The target is a nuclear transport factor 2 family protein from Mycobacteriaceae.

Target sequence: MSAEVNRALTLRFFDHWFSGRIDDALALVAEDFTFTVPGDPARFPLAGTYDRTGWTDMLARVGAVMPEGVSADILACVADDEQAVVVAHTFGTSRTGRRYDNDLCYVVRIADGRLASCREYLETIHANDVLAEGV

Starting minibinder sequence: MRRYSVEIEADDDLGQVRASVTDEETGRIVASVFGIQYDPDDPESAARAVAKAEKKAAAHIEKLRENA

Modelled complex:
Amino acid sequence: MSAEVNRALTLRFFDHWFSGRIDDALALVAEDFTFTVPGDPARFPLAGTYDRTGWTDMLARVGAVMPEGVSADILACVADDEQAVVVAHTFGTSRTGRRYDNDLCYVVRIADGRLASCREYLETIHANDVLAEGV
Amino acid sequence: MRRYSVEIEADDDLGQVRASVTDEETGRIVASVFGIQYDPDDPESAARAVAKAEKKAAAHIEKLRENA
Repeated sequence: MSAEVNRALTLRFFDHWFSGRIDDALALVAEDFTFTVPGDPARFPLAGTYDRTGWTDMLARVGAVMPEGVSADILACVADDEQAVVVAHTFGTSRTGRRYDNDLCYVVRIADGRLASCREYLETIHANDVLAEGV
Repeated sequence: MRRYSVEIEADDDLGQVRASVTDEETGRIVASVFGIQYDPDDPESAARAVAKAEKKAAAHIEKLRENA
């Protein structure tokens, strides 16, 4: 696929996801799609590789911590004929009144006109303190 | 001054409100708010969640204008 096509597909995925339209986002991914949060799960429990169901379960867990909602900005998207990178900013206030404010870099691989994988790089100490507490 | 439009939707099946901010010149969503929870059986809860989404979207637009 061309870089322009891959960039547009990736932006459609993130537009759906960050607008809370998760079923629409999932329509753009492969059946064997994986979502990876790098890290040591013993220290950062959100870390891991998730299939489609696992990813939606993780999003629901985060949503329960953030019942006042999450604001999201897409700051940049660049792509080539195999991958795209999205730079994003997310923020909000948790159920316990903690401020969440994180910068993220997503690396997306595209194959056969669908997102094959997404890797989420973020500041993990802050994410752990606010989103993964108690583990 | 850059013009933005806001779309706000309440989803009774999920009990959540979401919002998106679109840059009218490019047609791109440039900011989003999602996952504001409410009780679908309580109309005042829904109204409060929509008001929250409106406030958050307006704050987002202000931030975008400061950075433009």

All structures here were modeled, so every effect on binding is a prediction rather than a measurement.

## Design 1: V30I/F34Q

The predicted effect of V30I/F34Q was much weaker binding, with no reliable binding pose. In the starting design, the binder's Phe34, on its third strand, lay against the target's Phe18, Gly20 and Val70 and made a backbone hydrogen bond with Val70. Polar glutamine probably suited that greasy patch poorly, although the change at the binder's peripheral Val30 could have contributed. The starting design remained the baseline.

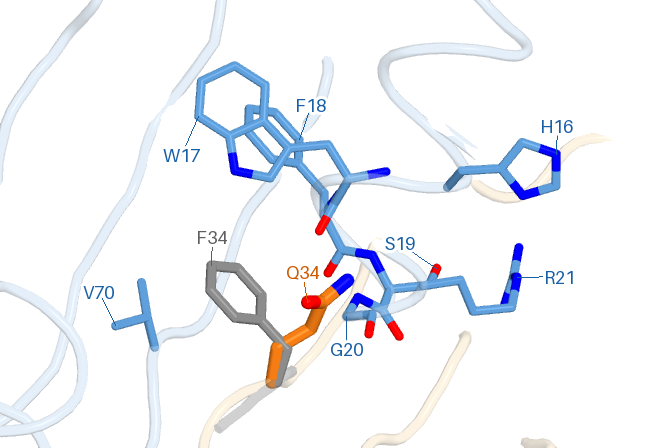
F34Q on the baseline pose near target Phe18, Gly20 and Val70, with the old side chain gray, the new one orange and target residues blue. Throughout, dashed lines are the polar contacts of just the one model drawn; a bond that most other predictions lack is treated as absent in the text.

## Design 2: S32T/F34R

With S32T/F34R, the model suggested, the binder might well bind far less avidly, and no dependable pose emerged. The binder's Ser32 had touched the target's Phe18, hydrogen-bonded to Ser19 and paired backbones with Ala72. Threonine added bulk there while arginine brought charge to the hydrophobic patch, and either could have been responsible.

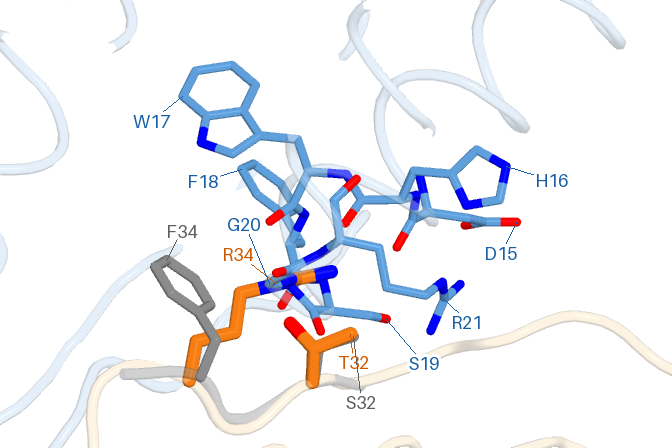
S32T/F34R laid onto the baseline pose beside target Phe18, Ser19 and Gly20.

## Design 3: I29E/F34D

I29E/F34D was expected to lower affinity sharply and gave no credible pose. The binder's Ile29 had rested against the target's Asp15, which glutamate would probably repel. Aspartate at binder position 34 also replaced an aromatic ring with a charge that is costly to bury.

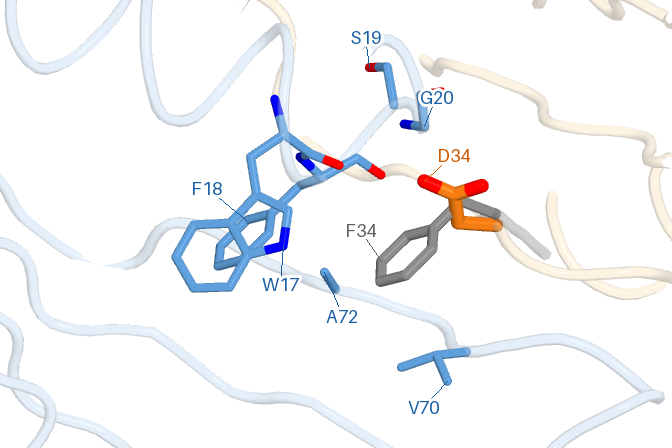
F34D laid onto the baseline pose near target Phe18 and Val70.

## Design 4: K52L

The predicted effect of K52L was stronger binding. Lys52, on the binder's helix, had leaned against the target's Glu68 and formed a salt bridge with it. Leucine kept the contact without the bridge. Exposed salt bridges often contribute little, and a compact hydrophobic side chain may have fitted better against the glutamate's carbon atoms. This design became the baseline.

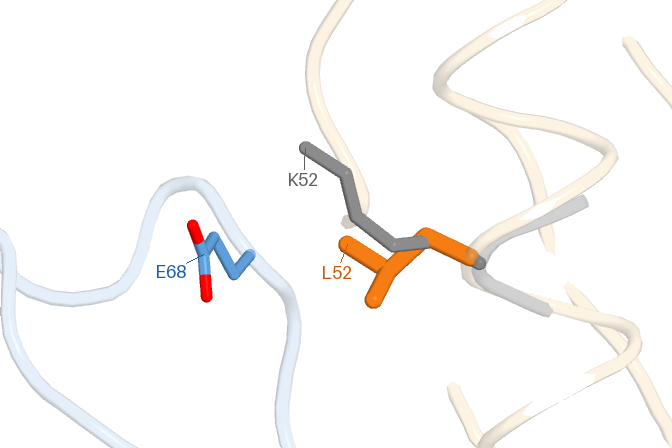
K52L beside target Glu68.

## Design 5: L52H

With L52H, the modeled binder might well bind less avidly. Histidine still touched the target's Glu68 and added a hydrogen bond to its backbone, but the binder's His60 lost contact with the target's Phe91. Once more, leucine seemed to serve better here than a polar interaction.

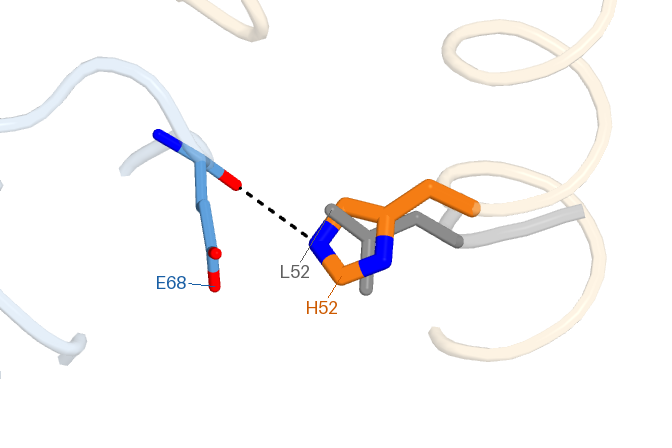
L52H beside target Glu68.

## Design 6: R28A/F34D

R28A/F34D was expected to reduce affinity greatly, and the model found no trustworthy pose. Alanine removed the binder's Arg28 side chain, which had touched the target's Leu11 and formed a salt bridge with Asp15. Because F34D had already accompanied a similar collapse, this design said little about Arg28 itself.

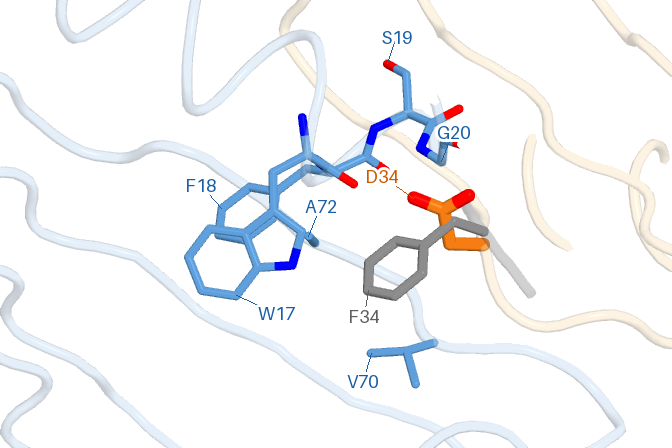
F34D laid onto the baseline pose near target Phe18, Gly20 and Val70.

## Design 7: S32A

The computed effect of S32A was that binding got weaker. Alanine kept the contact with the target's Phe18 and the backbone bond to Ala72, but lost the hydrogen bond to Ser19. The serine hydroxyl therefore appeared useful in the middle of the binding strand.

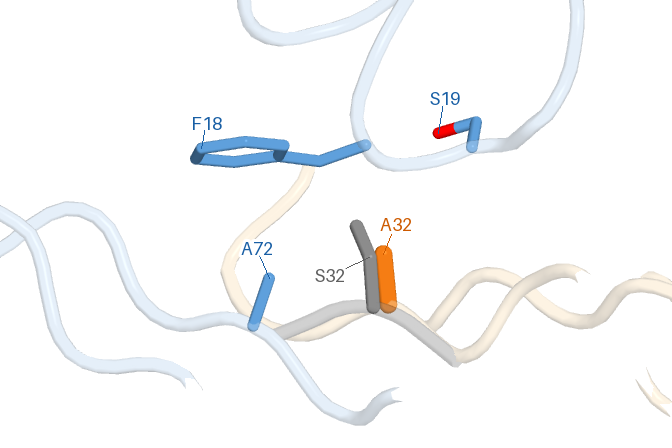
S32A among target Phe18, Ser19 and Ala72.

## Design 8: S32A/L52K

With S32A/L52K, the binder might well bind less avidly, according to the model. It also adopted a different pose. Its Ala32 paired with the target's Ile74 instead of Ala72, and its Lys52 met Phe91 instead of Glu68. Each substitution had been unfavorable alone, and together they may have left too little to hold the strand in register.

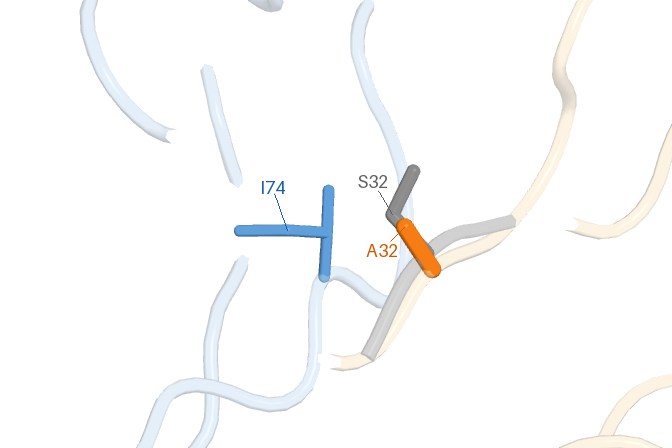
S32A near target Ile74, with the old binder laid onto the new pose.

## Design 9: S20N/F34M

S20N/F34M was expected to lower affinity. Methionine kept the backbone bond to the target's Val70 and touched Trp17, Phe18 and Val70, plausibly an imperfect hydrophobic stand-in for the ring. On the binder's second strand, Asn20 hydrogen-bonded to the target's Ser19, which Ser20 had only grazed. However, the binder's Ser32 lost its own bond to Ser19, and its Arg18 sat close to the target's like-charged Arg21.

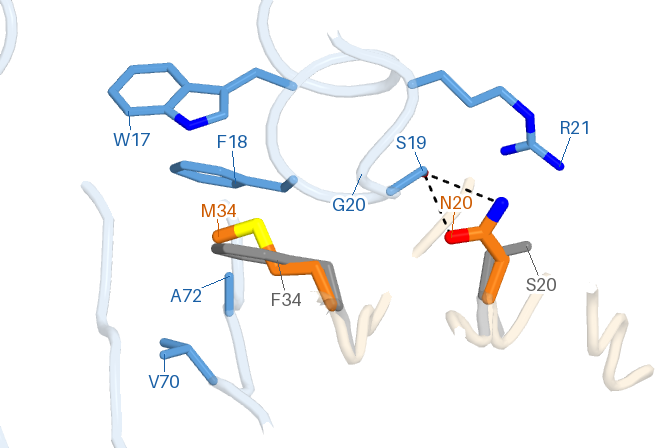
S20N/F34M near target Trp17, Phe18, Ser19 and Val70.

## Design 10: R28K/V33Y

The predicted effect of R28K/V33Y was far weaker binding, without a convincing pose. Lysine preserved the charge that had paired with the target's Asp15, though with shorter reach. The binder's Val33 had only brushed the target's Phe18, Val70 and Ser71, and tyrosine may have been too large there. The two effects could not be separated.

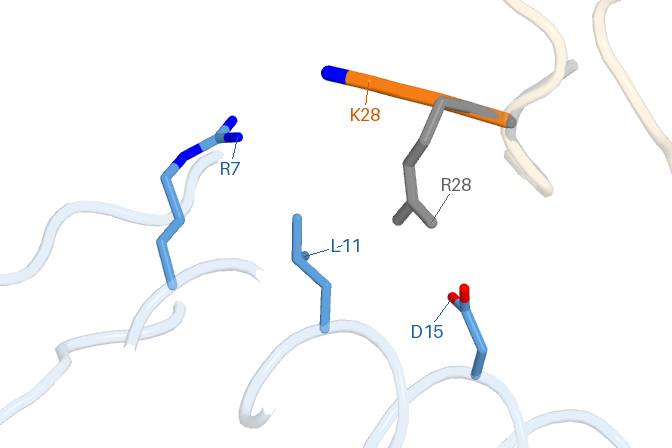
R28K laid onto the baseline pose near target Arg7, Leu11 and Asp15.

## Design 11: R18Y/L52R

With R18Y/L52R, the model indicated that the binder might well bind much less avidly, and no pose could be trusted. The binder's Arg18 had lain along the target's Ser19, Gly20 and Arg21, where a rigid ring may have fitted badly. Arginine also displaced the favorable leucine beside the target's Glu68.

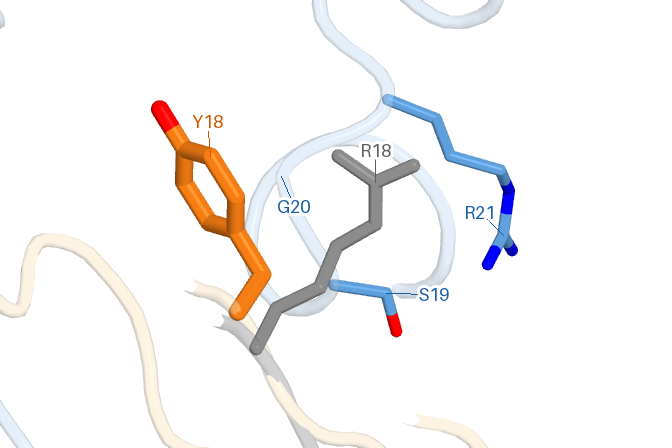
R18Y near target Ser19, Gly20 and Arg21.

## Design 12: E9D/R18N

E9D/R18N was expected to raise affinity. The binder's Asn18 still touched the target's Ser19 and Gly20 but no longer Arg21, so relief of charge repulsion was a plausible cause. Position 9, on the binder's first strand, made no lasting contact before or after, though a contribution could not be excluded. The gain came despite the binder's Ser32 losing its bond to the target's Ser19. This design became the baseline.

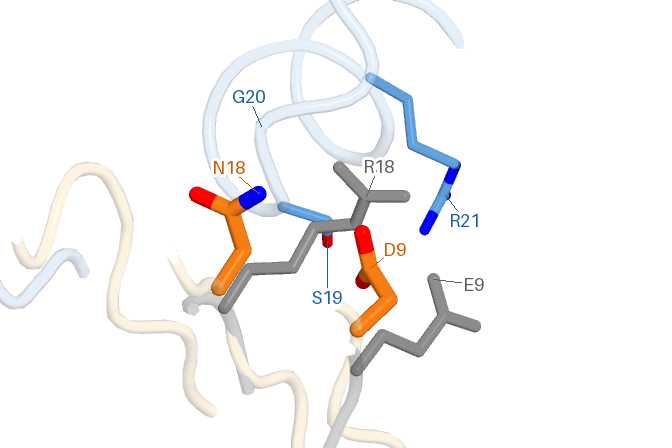
E9D/R18N near target Ser19, Gly20 and Arg21.

## Design 13: F34L

The predicted effect of F34L was weaker binding. Leucine touched the target's Trp17, Phe18 and Ser19 and kept the backbone bond to Val70, but no longer nestled against that residue. New hydrogen bonds from the binder's Val30, Ser32 and Lys56 did not compensate. Hydrophobicity alone seemed insufficient, and the ring's shape probably mattered.

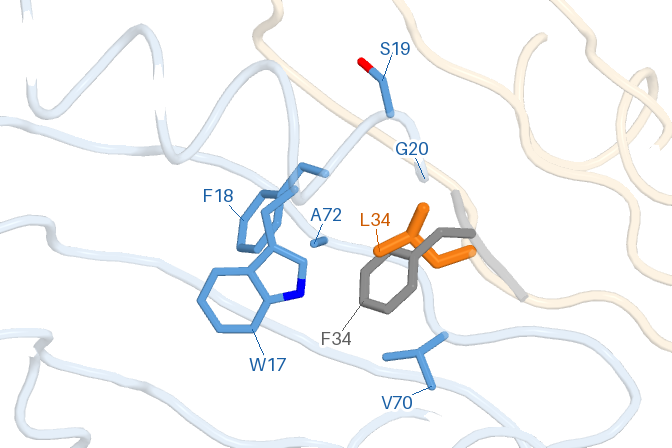
F34L among target Trp17, Phe18, Ser19 and Val70.

## Design 14: N18Q/F34L

With N18Q/F34L, the modeled binder might well bind far less avidly. Its Leu34 rested only against the target's Phe18, while keeping the backbone bond to Val70. Since F34L alone had cost less, the longer glutamine apparently added to the damage. It touched the target's Ser19 and Gly20 just as asparagine had, so its contacts did not explain why.

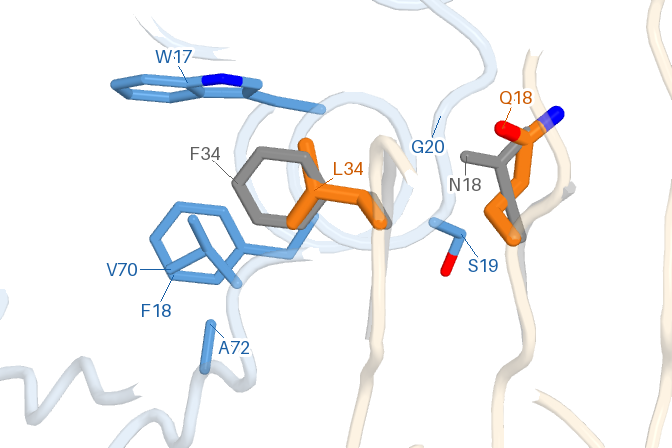
N18Q/F34L near target Phe18, Ser19, Gly20 and Val70.

## Design 15: I29F/L52Q

I29F/L52Q was expected to lower affinity substantially. The binder's Phe29 reached beyond the target's Asp15 to Phe18 and Ile74, but its neighbor Arg28 lost the Asp15 salt bridge and approached the target's positively charged Arg7. Meanwhile, the binder's Gln52 scarcely met the target's Glu68, and Lys56 drew away from it. The added aromatic contacts apparently could not offset these losses.

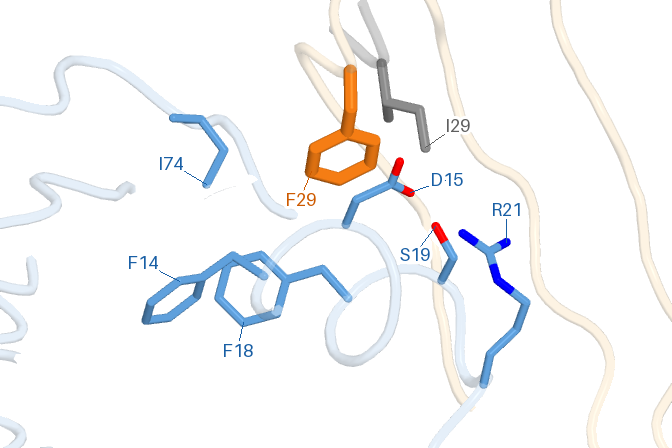
I29F near target Asp15, Phe18 and Ile74.

## Design 16: N18S/V33T

The computed effect of N18S/V33T was that binding got stronger. The binder's Val33 had touched the target's Gly69, Val70 and Ser71. Threonine, similar in shape, stayed against Gly69 and hydrogen-bonded to Ser71. The smaller Ser18 touched only the target's Ser19, perhaps making room for the new salt bridge between the binder's Asp9 and the target's Arg21. The binder's Ser32 also gained a hydrogen bond to the target's Phe18 backbone. Neither substitution was tested alone, and both entered the baseline.

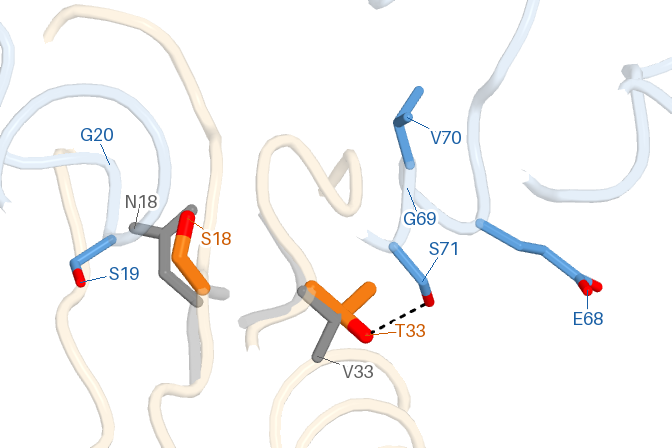
N18S/V33T near target Ser19, Gly69 and Ser71.

## Design 17: S32L

With S32L, the prediction was that the binder might well bind far less avidly, with no believable pose. Serine had fitted against the target's Phe18, bonding to its backbone while pairing with Ala72. Leucine lacked the hydroxyl and, being more damaging than alanine had been, probably also crowded the paired strands.

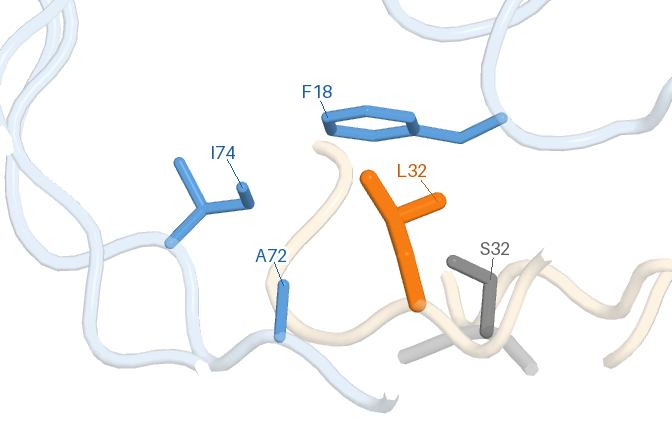
S32L near target Phe18, Ala72 and Ile74.

## Design 18: A31I/H60A

A31I/H60A was expected to leave affinity about the same. The binder's Ile31 reached the target's Asp73 and Phe91, improving on alanine's marginal contact, while Ala60 on the helix gave up histidine's light touch on Ser71 and Phe91. The binder's Asp9 salt bridge and Ser32 side-chain bond also disappeared. Gains and losses may have canceled, and the baseline stood.

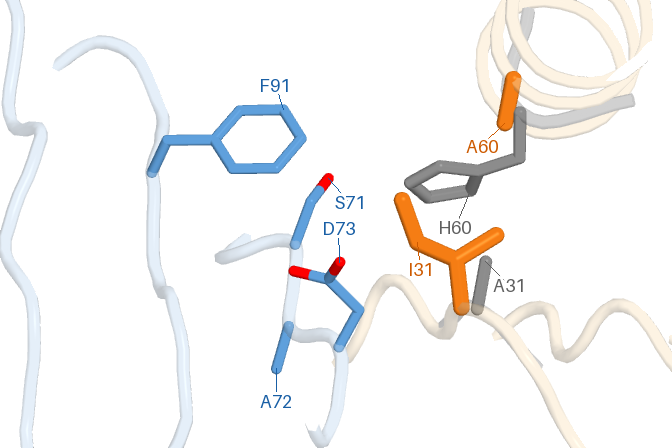
A31I/H60A near target Ser71, Asp73 and Phe91.

## Design 19: A31V/K56R

The predicted effect of A31V/K56R was that binding got neither stronger nor weaker. The binder's Val31 settled against the target's Asp73, its Arg56 formed a salt bridge with Glu68, which lysine had hardly reached, and its His60 hydrogen-bonded to Ser71. These additions may have been too exposed to help, and the baseline was unchanged.

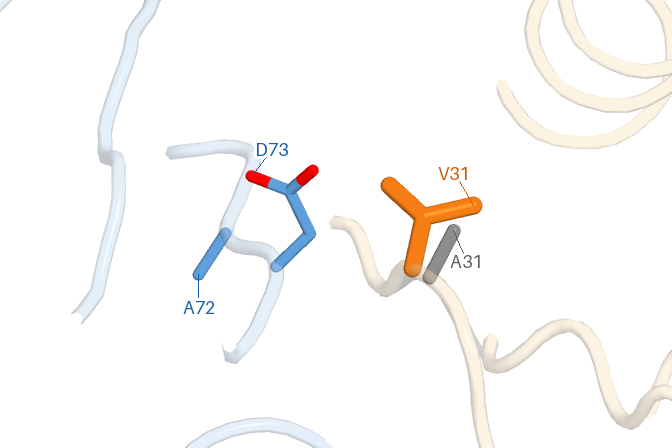
A31V near target Ala72 and Asp73.

## What the target favored

Design 16 was the best overall. It carried E9D, R18S, V33T and K52L, had a confidently modeled interface, and was predicted to bind far more strongly than the starting design.

Final sequence: MRRYSVEIDADDDLGQVSASVTDEETGRIVASTFGIQYDPDDPESAARAVALAEKKAAAHIEKLRENA

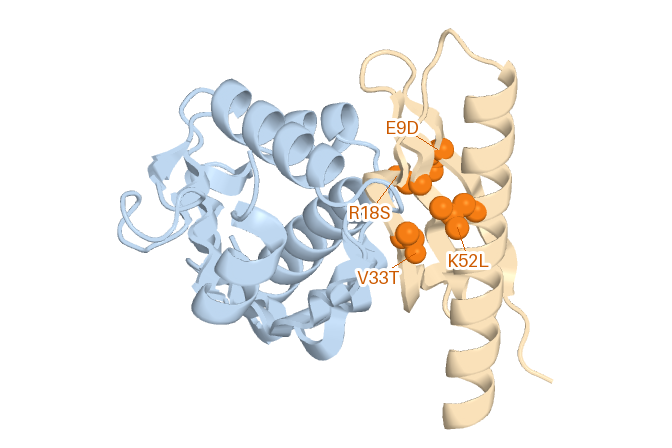
The final complex, with the target pale blue, the binder pale orange and side chains that differ from the start as orange spheres.

The predictions favored a binder strand running along the target's own, with backbone bonds from the binder's Ser32, Phe34 and Gln37 to the target's Ala72, Val70 and Pro67. Binder position 34 called for phenylalanine against the target's Phe18 and Val70, and every design that replaced it fared worse. Position 32 did best with a small hydroxyl-bearing side chain, and the best design had threonine at 33 to bond with the target's Ser71.

Around this core, the models preferred leucine at binder position 52 against the target's Glu68. They also favored a small, neutral residue at 18, alongside Asp9 facing the target's Arg21. The binder's Arg28 and Ile29 were retained beside the target's Asp15, though neither was tested alone.

The predictions argued against charged or polar residues at binder positions 34 and 52, bulk at 32 and probably at 18 and 33, and positive charge near the target's Arg21. Extra contacts from positions 31 and 56 brought no net predicted gain.